The target was the killer suppression protein HigA from Burkholderiales.

Target sequence: MGLEVAFRSKELRSTCESPAKAKRELGEGAAAALRRYLADLEAAETVAELVEMGLDFENCGSKVGLIRFGLSEGRHLYCEVNHQHVPMSGEAVDWSKVSRLKVIHIGGDL

Starting minibinder sequence: SNGEREEERQEARAAVNAIKKVLRKLLKKLRQMHKESTSPEEKARLDRQIDETLEKIEFYQRIWRALAAQ

Predicted structure:
Amino acid sequence: MGLEVAFRSKELRSTCESPAKAKRELGEGAAAALRRYLADLEAAETVAELVEMGLDFENCGSKVGLIRFGLSEGRHLYCEVNHQHVPMSGEAVDWSKVSRLKVIHIGGDL
Amino acid sequence: SNGEREEERQEARAAVNAIKKVLRKLLKKLRQMHKESTSPEEKARLDRQIDETLEKIEFYQRIWRALAAQ
Repeated sequence: MGLEVAFRSKELRSTCESPAKAKRELGEGAAAALRRYLADLEAAETVAELVEMGLDFENCGSKVGLIRFGLSEGRHLYCEVNHQHVPMSGEAVDWSKVSRLKVIHIGGDL
Repeated sequence: SNGEREEERQEARAAVNAIKKVLRKLLKKLRQMHKESTSPEEKARLDRQIDETLEKIEFYQRIWRALAAQ
């Protein structure tokens, strides 16, 4: 099993698991980007491997372990680390130990 | 023997991991090329290559998991 991806709600899961729903809600470009990010998550065991695959994500300053992936036109896929305690190396998240994420929002800025 | 089979599984896992590593490096390179390109046609070709490379990584990831589960 690759990166374990949980969802904050049934609605978010539905959007991620239904290409037709994603296209209706986000438009073709953002839906295609979302589909690729989900493929990236499935292809990796940890977030560190995503970096090795050349995937860019942003750390969100509002919460340790909250990251986002750009979809289109200011919209993002927001994920948070989904471990009981966020793995740390000193003051930074240790992405090599992050194997669980939770999708918490898809859309405009939080 | 059990020891010999365990060693064969470890060698198979190492080989799969090496292949995944090469594919991850290729994917990173393809993404950099996509980022630097200003040609919509080149970006479209790179998008196809990126998706194909992801599919290969997913394939080897499933093999890795099957070997690890044994």

All structures and effects on binding described here were computed, not measured.

## Mutant 1: K28V

Binder Lys28, in helix 1, lay against target Glu52, Met53 and Gly54. K28V ranked lower than the starting design, which remained the incumbent. Valine kept only the Met53 contact, probably being too short to span all three residues.

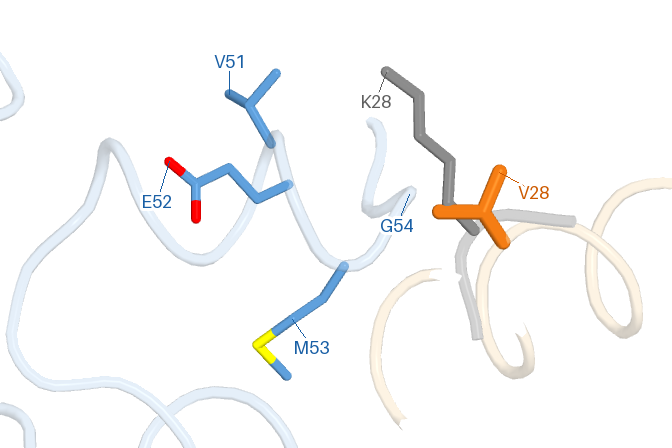
K28V beside target Glu52, Met53 and Gly54, with the old side chain gray, the new one orange and target residues blue. Only one of the repeated predictions is pictured each time, with dashes for its possible hydrogen bonds; the text follows the consensus of the predictions, so the two can differ.

## Mutant 2: A68N

A68N changed a helix 2 alanine that had no persistent target contact. The calculation favored the mutant, which became the incumbent. Asn68 also stayed clear of the target, so the contacts offered no direct explanation. Elsewhere, binder Gln61 and Trp64 gained packing against target Ala43 and Glu45, respectively, while binder Arg65 stopped packing against target Met1.

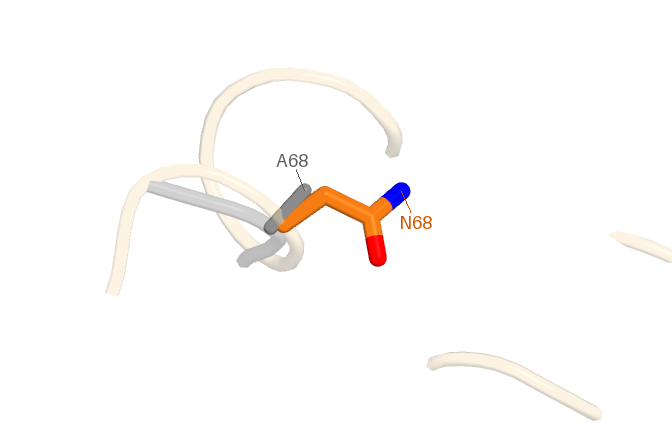
A68N, with no target residue near enough to draw.

## Mutant 3: L54K

Binder Leu54, in helix 2, rested on target Ala39 and Asp40. L54K gave a large predicted loss. Lysine formed a salt bridge with Asp40, but the bridges from binder Lys35 and Asp47 to target Asp56 and Arg36 disappeared. One new charge pair apparently could not replace these and leucine's nonpolar packing.

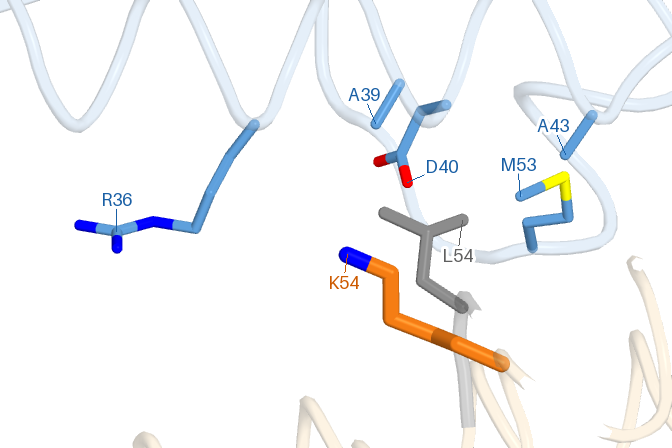
L54K with target Arg36, Ala39 and Asp40.

## Mutant 4: R31K

In helix 1, binder Arg31 paired with target Asp40, hydrogen-bonded to the Met53 backbone and touched Gly54. R31K was strongly disfavored by the calculation. No reliable binding pose emerged, suggesting that positive charge alone could not replace arginine's reach and multiple hydrogen-bond donors.

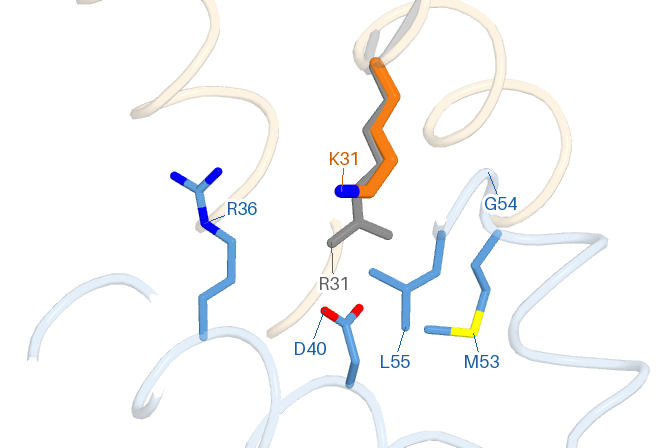
R31K laid onto the earlier design's pose, near target Asp40, Met53 and Gly54.

## Mutant 5: D47L

Binder Asp47, in helix 2, held target Arg36 through a salt bridge and a backbone hydrogen bond. With D47L, the design ranked lower. Leucine only grazed Arg36, and binder Trp64 left target Glu45. Loss of the charge pair was the likely cause.

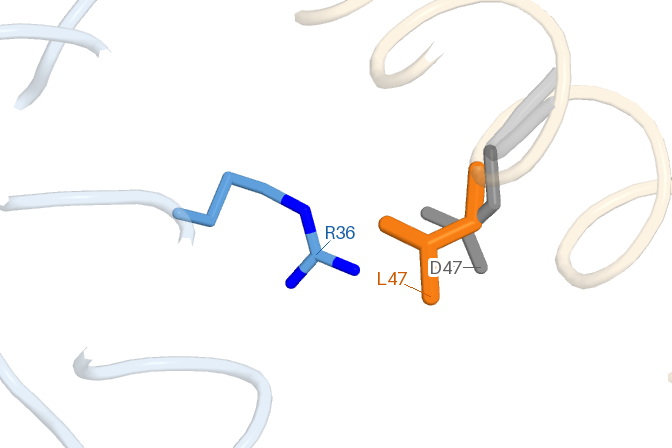
D47L beside target Arg36.

## Mutant 6: L54Q

L54Q replaced the binder leucine that covered target Ala39 and Asp40. The mutant ranked far below the incumbent. Glutamine hydrogen-bonded to Asp40, but binder Asp47 and Asp51 lost their salt bridges to target Arg36, and binder Ile57 left target Ala43. A polar group here seemed to unsettle neighboring turns of the helix.

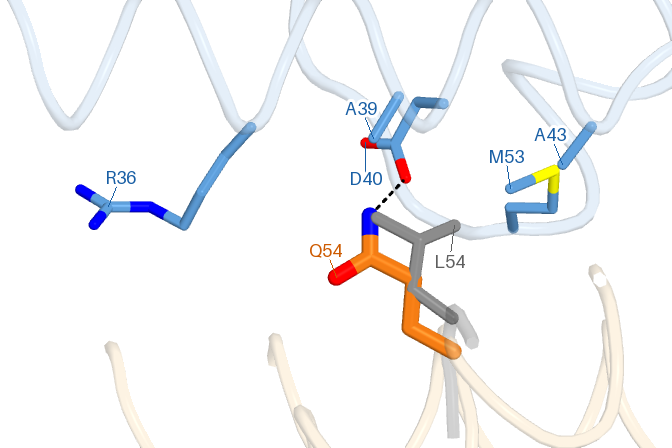
L54Q among target Arg36, Ala39, Asp40 and Ala43.

## Mutant 7: D51P

Binder Asp51, in helix 2, formed another salt bridge with target Arg36. D51P brought a predicted loss. Proline made no lasting contact, binder Asp47 lost its own bridge to Arg36, and binder Leu54 came away from target Asp40. Both the missing charge and proline's tendency to distort helices may have contributed.

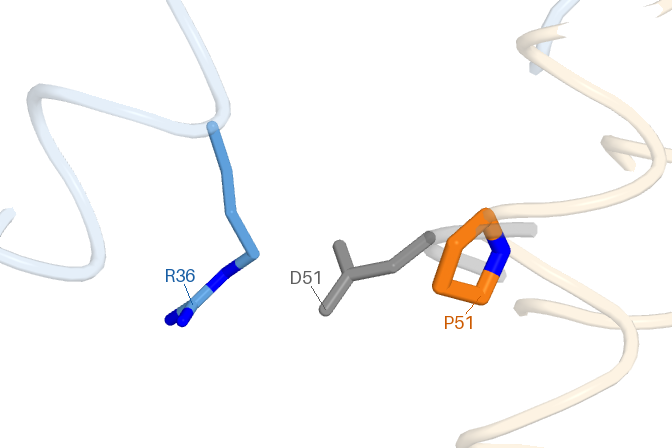
D51P next to target Arg36.

## Mutant 8: R31L

R31L removed the binder arginine that engaged target Asp40, Met53 and Gly54. The ranking was essentially unchanged, and the incumbent was retained. Leucine lay against target Ala39 with the binder in a different pose, so the tie probably reflected an alternative fit and did not show that arginine was dispensable in the original one.

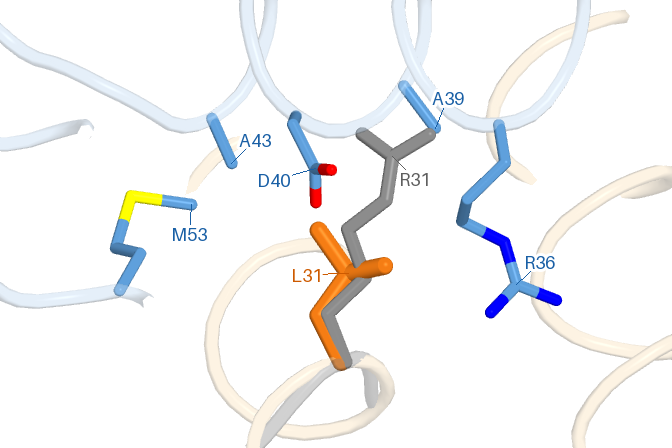
R31L near target Ala39 and Asp40, with the old binder laid onto the new pose.

## Mutant 9: L54I

L54I exchanged the binder leucine on target Ala39 and Asp40 for its isomer. A large predicted loss followed, and the binder could not be placed with confidence. Because isoleucine is similarly nonpolar but branches nearer the backbone, shape appeared to matter as well as hydrophobicity.

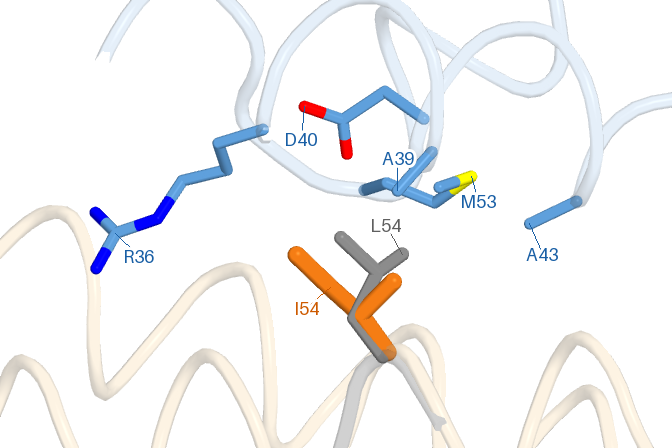
L54I laid onto the earlier design's pose, beside target Ala39 and Asp40.

## Mutant 10: D47S

D47S shortened and neutralized the binder aspartate paired with target Arg36. The calculation disfavored it. Serine kept the backbone hydrogen bond and made a side-chain hydrogen bond to Arg36, but could not form a salt bridge. As with D47L, the negative charge seemed to be what was missing.

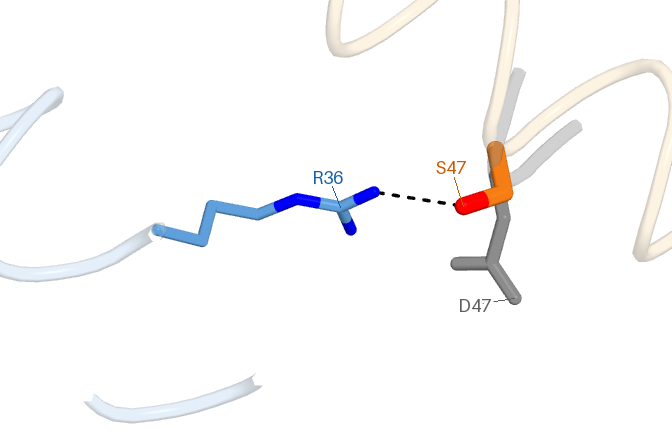
D47S with target Arg36.

## Mutant 11: Q61K

Binder Gln61, in helix 2, touched target Ala43 and Glu45 and hydrogen-bonded to the latter. Q61K ranked far lower. Lysine instead lay against target Glu42 and bonded to its backbone. Target Glu45 gained a salt bridge with binder Lys20 but lost its contacts with binder Trp64 and Arg65, suggesting that glutamine had helped organize this region.

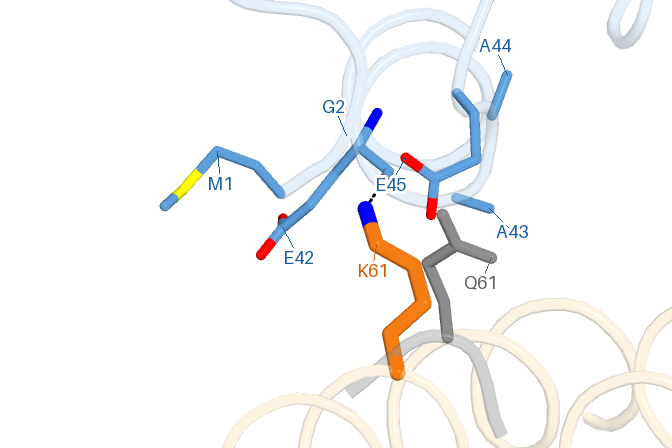
Q61K near target Glu42, Ala43 and Glu45.

## Mutant 12: E58V

Binder Glu58, in helix 2, sat against target Ala39 and Ala43. E58V produced a predicted gain and joined A68N in the incumbent. Valine contacted target Glu42 and Ala43, and binder Arg62 gained a salt bridge to Glu42, although binder Arg65 lost its bridge to target Glu45 and binder Arg31 approached the like-charged target Arg36. A compact, neutral side chain plausibly suited this acidic, alanine-bearing surface better than a carboxylate.

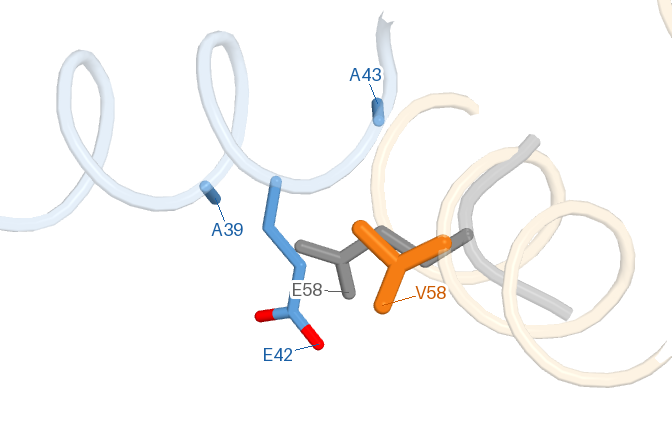
E58V with target Ala39, Glu42 and Ala43.

## Mutant 13: V58F

V58F enlarged the binder valine now resting on target Glu42 and Ala43. The calculation strongly disfavored this edit. Phenylalanine retained only the Glu42 contact, and its ring was probably too bulky to fit where valine had.

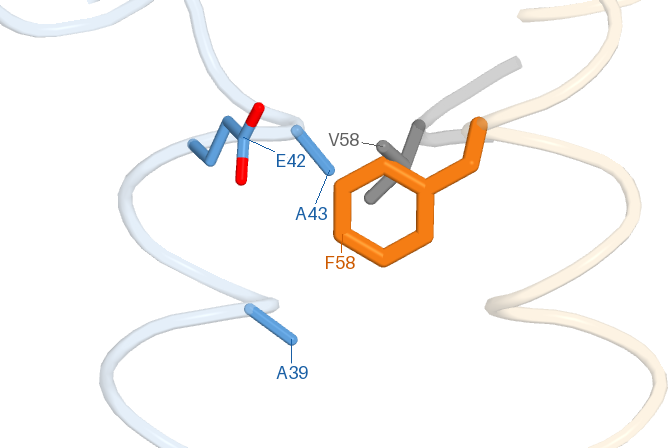
V58F beside target Glu42 and Ala43.

## Mutant 14: L27F

Binder Leu27, in helix 1, made a nonpolar contact with target Met53. For L27F, the predicted loss was large. Phenylalanine still touched Met53, but target Glu52 lost its salt bridge with binder Arg24 and its packing with Lys28, and binder Arg31 lost its bond to the Met53 backbone. Despite new polar contacts at target Ala43, Ala44 and Glu45, the ring seemed to spoil the seating of helix 1.

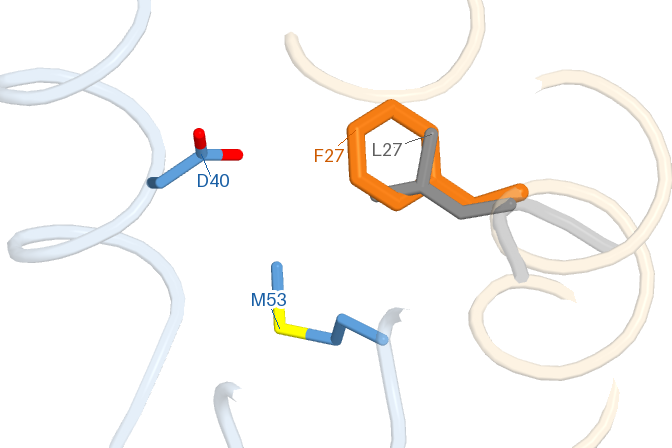
L27F near target Asp40 and Met53.

## Mutant 15: K28R

K28R lengthened the binder side chain spanning target Glu52, Met53 and Gly54. It ranked about level with the incumbent and was not carried forward. Arginine preserved those contacts and added a hydrogen bond to the target Val51 backbone, while binder Ile57 reached Met53. Either long, basic residue apparently sufficed.

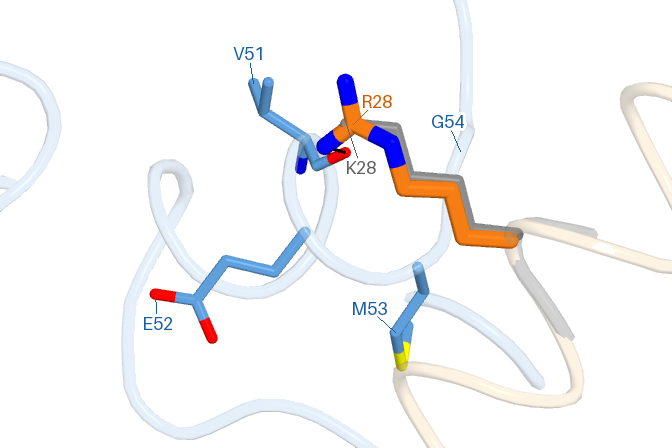
K28R with target Val51, Glu52, Met53 and Gly54.

## Mutant 16: L26K

Binder Leu26, in helix 1, had no consistent contact with the target. L26K was neutral in the calculation, and the incumbent stood. Lysine did not engage the target either, which probably explained the tolerance.

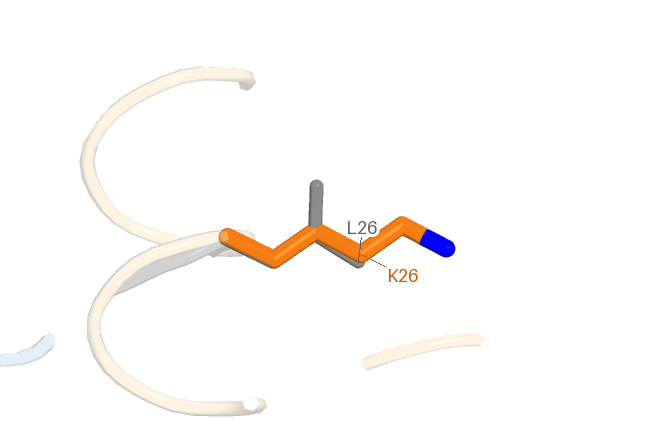
L26K, with no target residue close enough to be shown.

## Mutant 17: V58W

V58W put tryptophan in place of the binder valine contacting target Glu42 and Ala43. This mutant ranked far lower. Both contacts persisted, but the salt bridge from binder Arg62 to Glu42 was lost. Together with V58F, this suggested too little room for an aromatic ring.

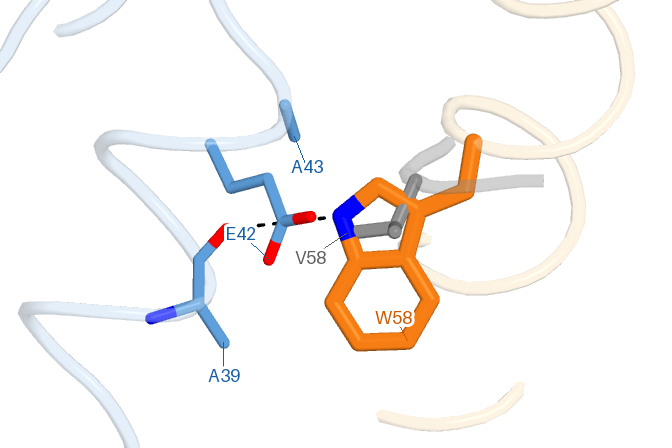
V58W next to target Glu42 and Ala43.

## Mutant 18: Q61D

Q61D replaced the binder glutamine that touched target Ala43 and hydrogen-bonded to Glu45. The result was a large predicted loss. Aspartate set a negative charge beside Glu45, likely trading a hydrogen bond for repulsion, and binder Arg24 lost its salt bridge to target Glu52.

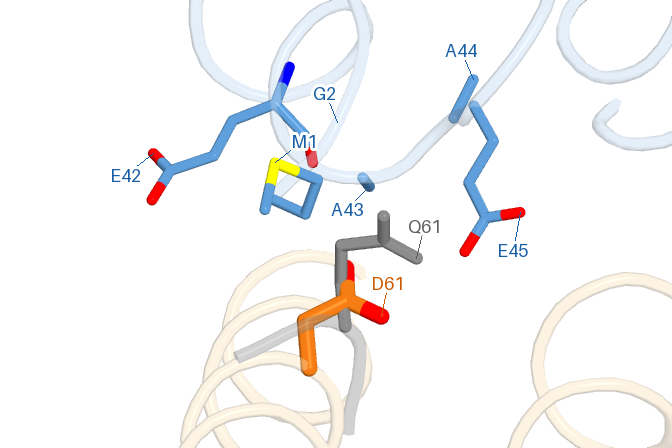
Q61D beside target Ala43 and Glu45.

## Mutant 19: R31Y

Binder Arg31 still engaged target Asp40, Met53 and Gly54, and lay near target Arg36. R31Y was heavily disfavored by the calculation. Tyrosine contacted target Arg36, Gly54 and Leu55 and hydrogen-bonded to Asp40, while binder Lys28 left target Glu52. The added packing apparently did not repay the lost salt bridge and Met53 backbone bond.

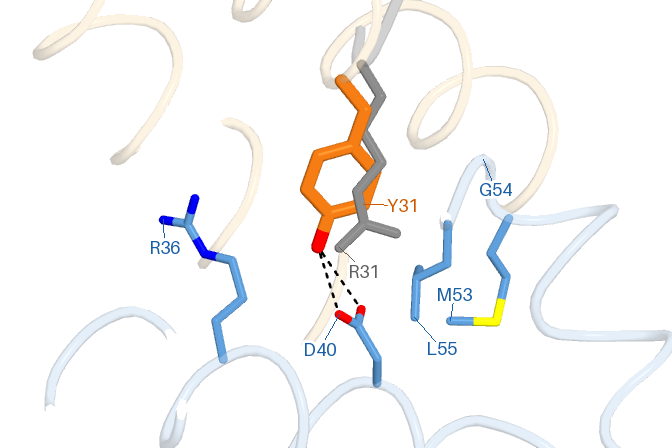
R31Y among target Arg36, Asp40, Gly54 and Leu55.

## Final design and target preferences

The best design overall carried E58V/A68N and ranked far higher than the starting design.

Final sequence: SNGEREEERQEARAAVNAIKKVLRKLLKKLRQMHKESTSPEEKARLDRQIDETLEKIVFYQRIWRALNAQ

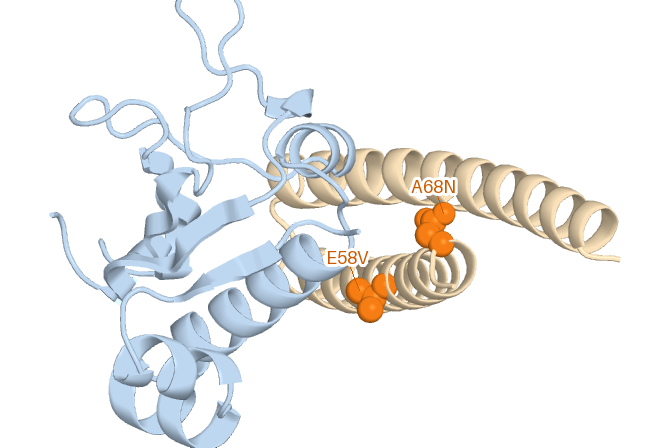
The final complex, with the target pale blue, the binder pale orange and the side chains changed by E58V/A68N as orange spheres.

The predictions favored a binder with closely fitting nonpolar side chains flanked by complementary charges. On helix 1, this meant leucine at 27 against target Met53, lysine or arginine at 28 and, in this pose, arginine at 31 linking target Asp40 to the Met53 backbone. On helix 2, it meant aspartates at 47 and 51 facing target Arg36, leucine at 54 over target Ala39 and Asp40, a compact valine at 58, and glutamine at 61 bonded to target Glu45. Asparagine at 68 was favored without a clear structural reason. Binder Arg24, Lys35 and Arg62 supplied further salt bridges, and Ile50, Ile57 and Trp64 further packing, but these were not varied.

The predictions disfavored aromatic bulk at binder positions 27 and 58, valine at 28, lysine or tyrosine at 31, removal of either aspartate, polar or β-branched residues at 54, and either charge at 61. A new hydrogen bond or salt bridge seldom compensated for disturbing the surrounding contacts.